Researcher: The surface this nanobody covers is a sheet rich in aromatic side chains, edged by loops, on a MAM domain-containing protein from oysters (Ostreidae).

The target sequence is: MLEFVLQSYFGIGPSQGSYYAVFTSSSTTQQYAFLVAEAYLPEFSVRVTFDYTTYGTGKVYFSYGQGETTRYTSLFNSSGDNKVWKTASATIPAGKKSFYYFTGYAGGNGFGVVAIDNVRVTQL

The starting nanobody is: QVQLVESGGGLVQAGGSLRLSCAASGSTLNTVLIGWYRQAPGKQRELVATIFGEDITDYADSVKGRFTISRDNAKNTVYLQMNSLKPEDTAVYYCRHTRIIGLRARDYWGQGTQVTVSS

In silico complex, binder last:
Amino acid sequence: MLEFVLQSYFGIGPSQGSYYAVFTSSSTTQQYAFLVAEAYLPEFSVRVTFDYTTYGTGKVYFSYGQGETTRYTSLFNSSGDNKVWKTASATIPAGKKSFYYFTGYAGGNGFGVVAIDNVRVTQL
Amino acid sequence: QVQLVESGGGLVQAGGSLRLSCAASGSTLNTVLIGWYRQAPGKQRELVATIFGEDITDYADSVKGRFTISRDNAKNTVYLQMNSLKPEDTAVYYCRHTRIIGLRARDYWGQGTQVTVSS
């Protein structure tokens, strides 16, 4: 499985700090990687805010899950490349064992990059 | 435990159609990506079609307009409808699920089903 890695890439530096999560592919077929929250979220409703950038064939989706009996739903997806950092947010409803994850994909028809940084959670 | 079983492969003439099925045993509630991949002799395994989440689909350029991925949640089964088949579509076709369990992404693969398209 391909994964997001911590690094600087393509002259796109981190939006904050020393490094950021990045996924790249130049494969002739589209490739996918997942970046999953490192811990379950609080049980109250939250807003998750993050910085992202894409290049070329890169696309990023933001989704969440709750426990193991709920199908995951996409709450955000990027459009177009931009090589600049943008900020997005999404709300995750109150629930047990809540977690977020990013799906990045790139490749297929050219080189692509997905980068994510500065993920932060606030109580609603 | 998820087990994946592909079926529906076989020999077909160019221009024909086949429908592949991928049946999952066990719970699939945490499945976040379902895909069909193929591998021809001497070539790398390549993505053919995906469903991300509930209904976001994507296709390799070489199959767009000819192949359709779909799913039947009641049967825990994913399909690949392959129309206007070409000899270049000859390959072993594999089903892939990605699930998130315990904050970790895990891949599950089927054993594959052979598709052979004669000219």
């Amino acid at each position: 499985m391909l994964e997001f890695v911590l690094q600087s890439y393509f002259g796109i530096g981190p939006s904050q700090g020393s490094y950021y999560a990045v996924f790249t592919s130049s494969s002739t077929t589209q490739q996918y990687a997942f970046l999953v929250a490192e811990a379950y979220l609080p049980e109250f409703s939250v807003r998750v805010t993050f910085d992202y950038t894409t290049y070329g064939t890169g696309k990023v989706y933001f989704s969440y899950g709750q426990g193991e009996t709920t199908r995951y739903t996409s709450l955000f997806n990027s459009s177009g490349d931009n090589k600049v950092w943008k900020t997005a947010s999404a709300t995750i409803p109150a629930g047990k064992k809540s977690f977020y994850y990013f799906t990045g994909y790139a490749g297929g028809n050219g080189f692509g990059v997905v980068a994510i940084d500065n993920v932060r959670v606030t109580q609603l | 435990q998820v087990q994946l079983v592909e079926s529906g492969g076989g020999l077909v003439q160019a221009g024909g159609s086949l429908r592949l099925s991928c049946a999952a045993s066990g719970s699939t509630l945490n499945t976040v990506l379902i895909g069909w991949y193929r591998q021809a002799p001497g070539k790398q395994r390549e993505l053919v079609a995906t469903i991300f989440g509930e209904d976001i689909t994507d296709y390799a350029d070489s199959v767009k307009g000819r192949f359709t991925i779909s799913r039947d949640n009641a049967k825990n089964t994913v399909y690949l409808q392959m129309n206007s088949l070409k000899p270049e579509d000859t390959a072993v076709y594999y089903c892939r699920h990605t699930r998130i369990i315990g904050l970790r992404a895990r891949d599950y693969w089927g054993q594959g089903t052979q598709v052979t398209v004669s000219s």

How do they fit together?

Modeller: The structures are computed, so every effect on binding is a prediction too. Numbering runs sequentially along each chain, not by an antibody scheme. The binder's CDR1 and CDR2 loops cover target Tyr32, Phe34, Tyr61, Tyr72 and Tyr101, while CDR3 reaches Val36, Tyr40 and Phe99.

Researcher: What do the CDR1 swaps V32T and L33R do?

Modeller: The mutant scores far below the start, with no reliable pose. Binder Val32 and Leu33 originally share target Phe34 and touch the tyrosines around it. A hydroxyl and a charge probably suit that greasy patch poorly.

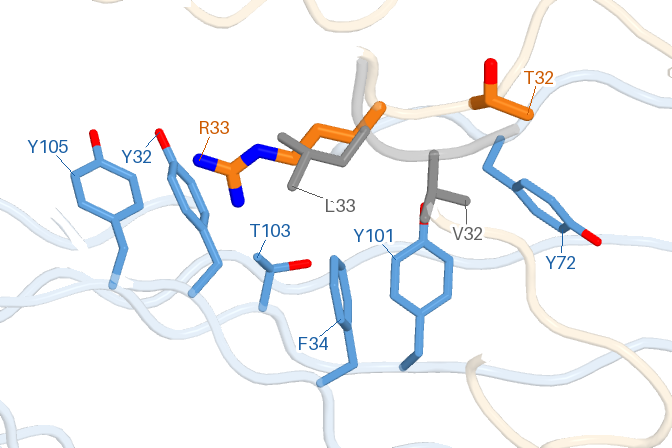
V32T and L33R near target Tyr32 and Phe34, overlaid on the earlier pose, with old side chains gray, new ones orange and target residues blue. Here and below, any dashes link polar atoms that lie close in one sampled model; the discussion ignores those that don't recur across predictions.

Researcher: And V32I with F52L?

Modeller: This scores above the start and becomes the current lead. Binder Ile32 keeps target Phe34 and Tyr101 but leaves Tyr72. In CDR2, Leu52 trades target Tyr101 for Tyr32 and Phe34, retaining Tyr61 and Thr103. Both swaps stay hydrophobic and may fit the rings better, though neither earns the credit alone.

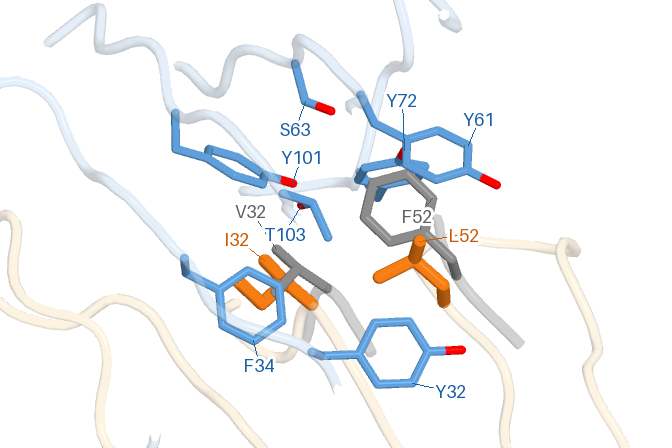
V32I and F52L among target Phe34, Tyr61 and Tyr101.

Researcher: What about L52F with G102R?

Modeller: It scores level with the current lead, which stays. Binder Phe52 touches target Tyr105 instead of Phe34, and CDR3 position 102 only grazes target Tyr40 either way. Position 52 seems to accept either hydrophobic side chain here.

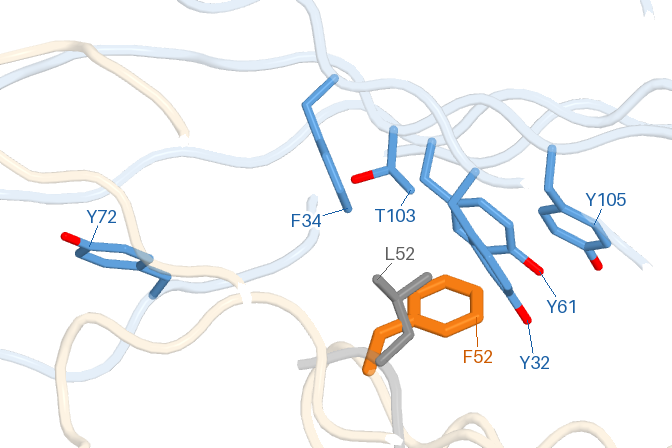
L52F beside target Tyr61, Thr103 and Tyr105.

Researcher: How do E54F and D107M fare?

Modeller: They are expected to hurt badly, and no pose is dependable. In the current lead, CDR2's Glu54 brushes target Arg71 and Tyr72, and CDR3's Asp107 rests on target Met1. Both acids disappear, but such light contacts hardly explain the size of the drop.

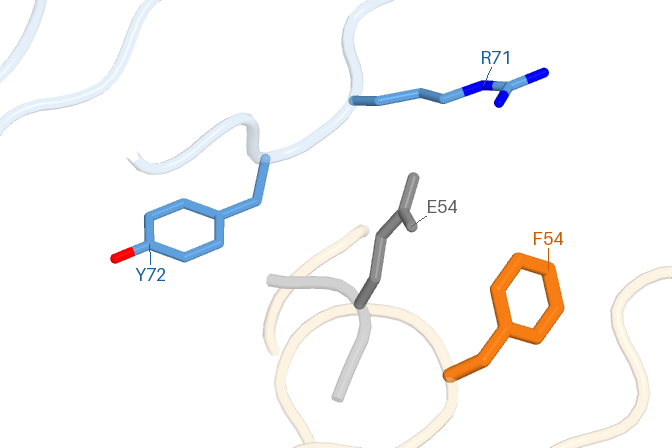
E54F near target Arg71 and Tyr72, overlaid on the earlier pose.

Researcher: Suppose E54F comes with D58I instead?

Modeller: That scores below the current lead. Binder Phe54 merely skims target Tyr72. CDR2's Ile58 touches target Gln30 but cannot make the hydrogen bond Asp58 offers target Tyr105. These positions may prefer polar groups.

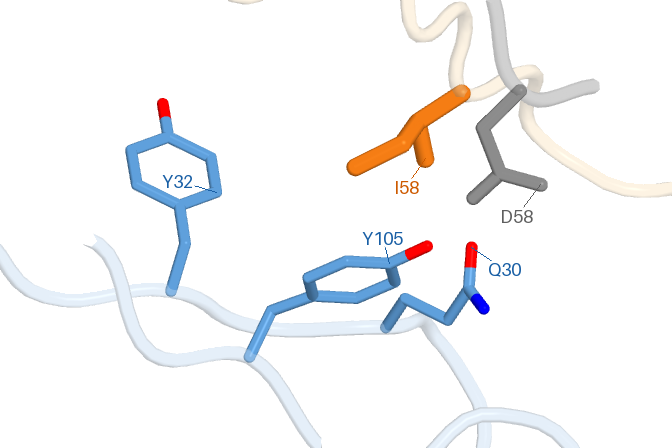
D58I near target Gln30, Tyr32 and Tyr105.

Researcher: What happens with L29V and L33K in CDR1?

Modeller: The mutant falls far below the current lead and finds no convincing pose. Binder Leu29 has only glancing contacts to lose, whereas Leu33 lies against target Tyr32 and Phe34. A charge beside those rings is again the likelier problem.

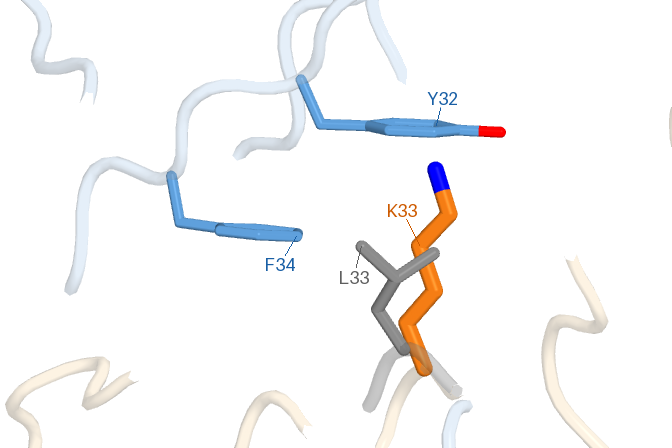
L33K by target Tyr32 and Phe34, overlaid on the earlier pose.

Researcher: And D58N with R96Y?

Modeller: The pair is expected to help and joins V32I and F52L in the current lead. Binder Asn58 still touches target Tyr105, but its hydrogen bond moves to target Tyr32. CDR3 position 96 stays marginal, grazing target Met1 rather than Tyr32 and Phe34.

Elsewhere, binder Asn30 gains hydrogen bonds to target Tyr72 and the Thr69 backbone, and binder Glu54 pairs backbones with Tyr72. Securing that target loop may explain the gain, but the two swaps cannot be separated.

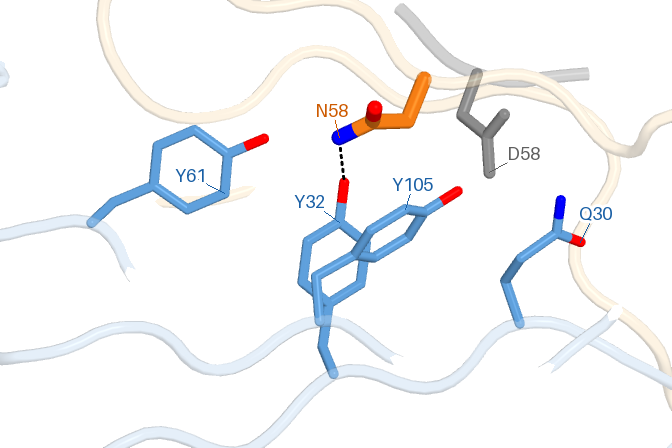
D58N beside target Tyr32 and Tyr105.

Researcher: How about I32L with D107Y?

Modeller: A large predicted loss. Binder Leu32 keeps target Phe34 and Tyr101 but releases Tyr72. Binder Tyr107 reaches target Phe34 while giving up Asp107's hydrogen bond to the Met1 backbone. Binder Asn30's bonds go too, so extra aromatic contact apparently fails to compensate.

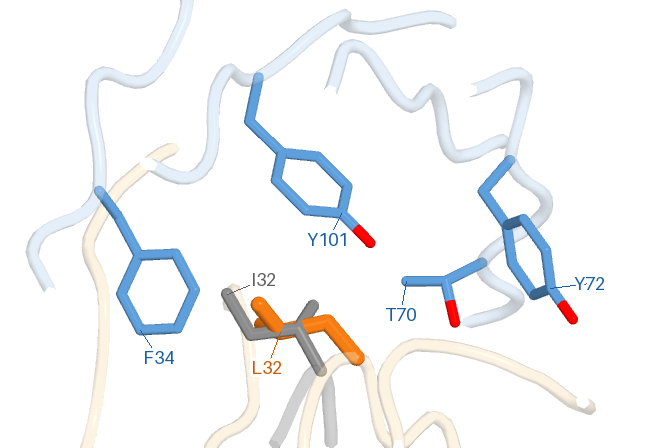
I32L among target Phe34, Tyr72 and Tyr101.

Researcher: What of L52P and I56V in CDR2?

Modeller: They score far below the current lead. Binder Pro52 exchanges target Phe34 and Thr103 for Tyr105, while Val56, like Ile56, touches target Tyr61. Proline may cover the sheet less well or distort the loop, and binder Asn30 again loses its bonds.

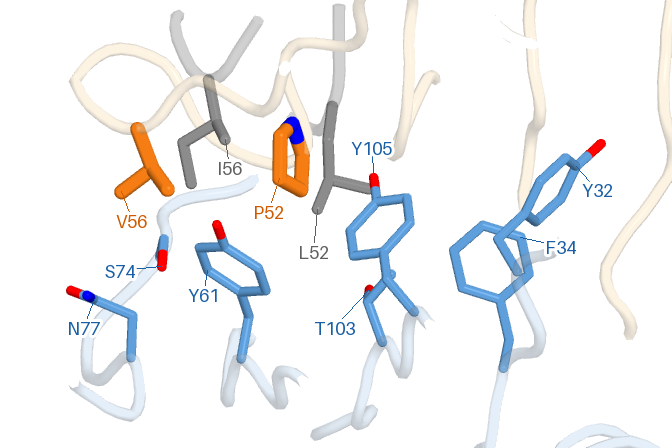
L52P and I56V near target Tyr61, Thr103 and Tyr105.

Researcher: And N30Q with L52R?

Modeller: Together they are expected to hurt greatly. The pose shifts, and binder Gln30 rests on target Glu68 without Asn30's hydrogen bonds. Binder Arg52 keeps target Tyr61 but loses Phe34 and Thr103. Either the longer amide or the charge could be responsible.

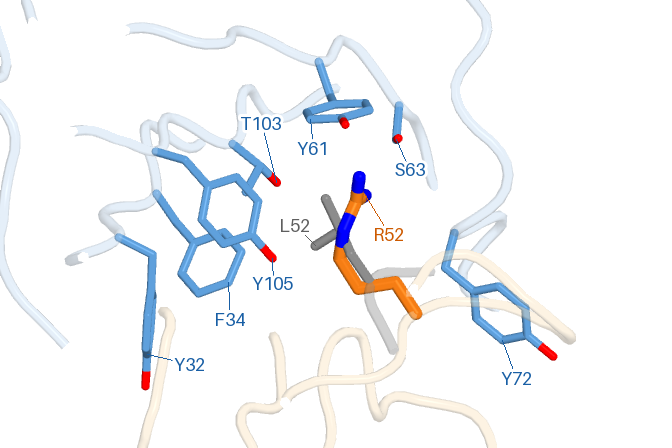
L52R near target Phe34, Tyr61 and Thr103.

Researcher: What does L52F do alongside L103F?

Modeller: This mutant scores far below the current lead. Binder Phe52 loses target Phe34. In CDR3, Phe103 leaves target Val36 and Phe99 and lies along the loop from Ala37 to Tyr40. Since L52F seems tolerated in an earlier pairing, I suspect the ring at 103 fits poorly.

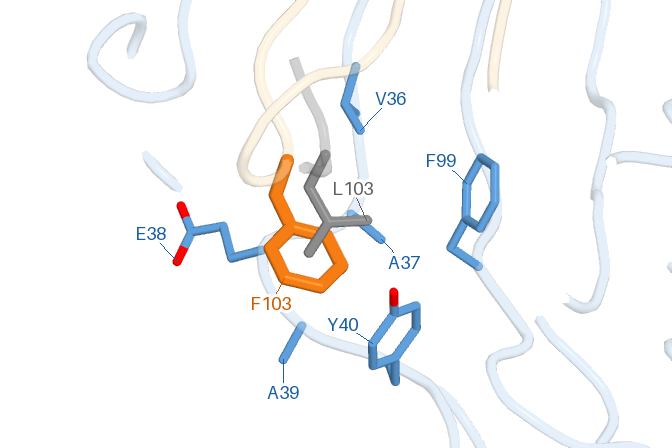
L103F near target Val36, Tyr40 and Phe99.

Researcher: What about T31H in CDR1 and G53Y in CDR2?

Modeller: The score drops far below the current lead's. Both original residues barely reach target Tyr72. Binder His31 does likewise, while Tyr53 settles against target Tyr72 and Thr73. Binder Asn30's bonds vanish, suggesting the added bulk disturbs the fit at this loop.

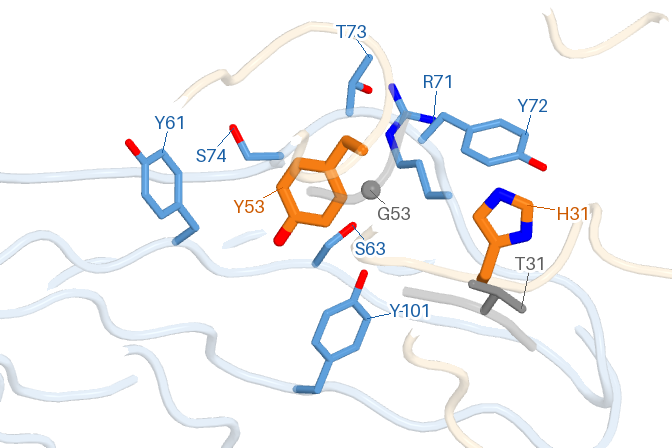
T31H and G53Y around target Tyr72 and Thr73.

Researcher: How does L33F pair with L52R?

Modeller: It is expected to hurt considerably. Binder Phe33 adds target Tyr105 to Tyr32 and Phe34. Binder Arg52 hydrogen-bonds to Tyr105 but abandons Phe34 and Thr103. Binder Leu47 and Thr50 both lose target Tyr32, perhaps through crowding.

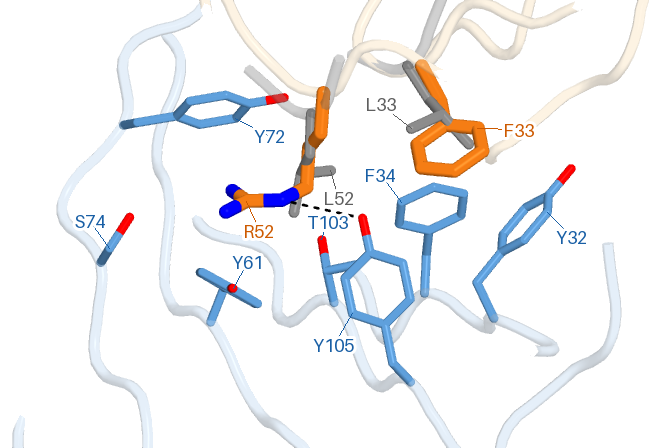
L33F and L52R near target Tyr32, Phe34 and Tyr105.

Researcher: And the CDR2 swaps I56R and Y59F?

Modeller: They score far below the current lead, in a shifted pose. Binder Arg56 touches target Tyr72 rather than Tyr61, and position 59 loses its backbone bond to target Gln30. That bond needs no tyrosine hydroxyl, so displacement by the arginine is plausible, though unproven.

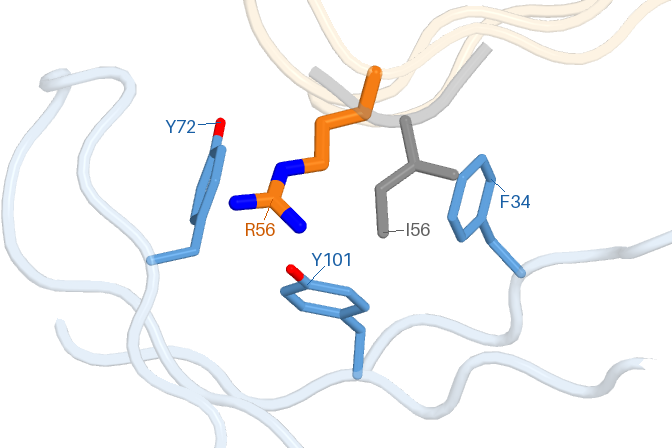
I56R near target Phe34, Tyr72 and Tyr101, with the old binder overlaid on the new pose.

Researcher: What comes of L33F with L103I?

Modeller: Modelling predicts a large loss. Binder Phe33 keeps the same partners as leucine, while Ile103 trades target Val36 for Glu38. Binder Asn30's bonds also break. Hydrophobicity alone seems insufficient, and shape may matter at either position.

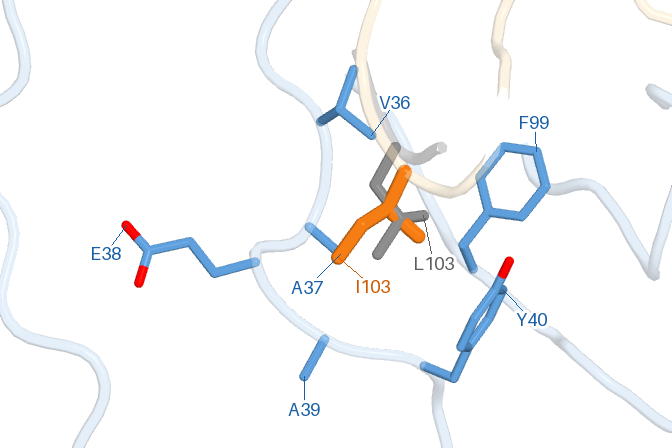
L103I near target Val36, Glu38 and Phe99.

Researcher: How do T50V and D107F compare?

Modeller: They score below the current lead. In CDR2, Val50 still touches target Tyr32 but lacks threonine's hydrogen-bonding hydroxyl. Binder Phe107 gains target Phe34 and loses the Met1 backbone bond. With binder Asn30's bonds gone too, the lost polar links probably outweigh the new contact.

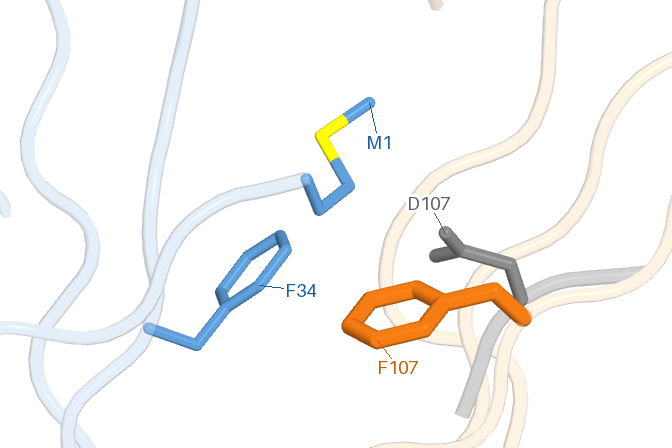
D107F beside target Met1 and Phe34.

Researcher: Which design comes out best overall?

Modeller: The one carrying V32I, F52L, D58N and R96Y, which scores far above the start and has a confidently predicted interface.

Its sequence is: QVQLVESGGGLVQAGGSLRLSCAASGSTLNTILIGWYRQAPGKQRELVATILGEDITNYADSVKGRFTISRDNAKNTVYLQMNSLKPEDTAVYYCYHTRIIGLRARDYWGQGTQVTVSS

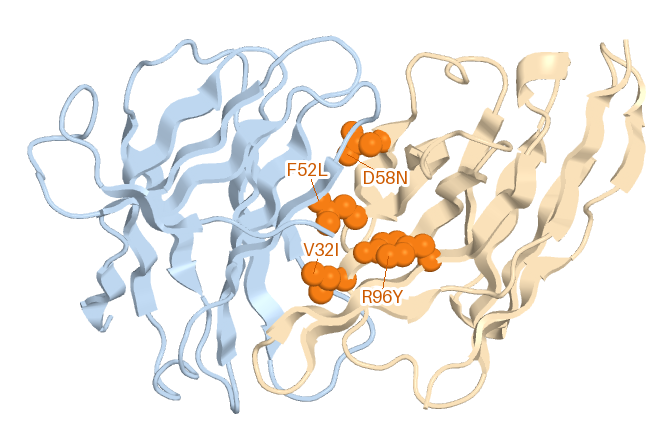
The final complex, with the target pale blue, the binder pale orange and side chains that differ from the start as orange spheres.

Researcher: So what does this target want from a binder?

Modeller: The predictions favor an aliphatic centre: binder Ile32, Leu33, Leu52 and Ile56 over the aromatic patch around target Phe34 and Tyr61, with Ile100 and Leu103 against target Val36 and Phe99.

Around it they favor polar anchors. Binder Asn30 holds target Thr69 and Tyr72, Glu54 forms a salt bridge with target Arg71, Thr50 and Asn58 bond to target Tyr32, and Asp107 bonds to the target's Met1 backbone.

They disfavor positive charges at binder positions 33, 52 and 56, replacing Leu103, adding bulk beside target Tyr72, and trading polar anchors for greasy groups. Because the swaps come in pairs, each of these preferences remains an inference.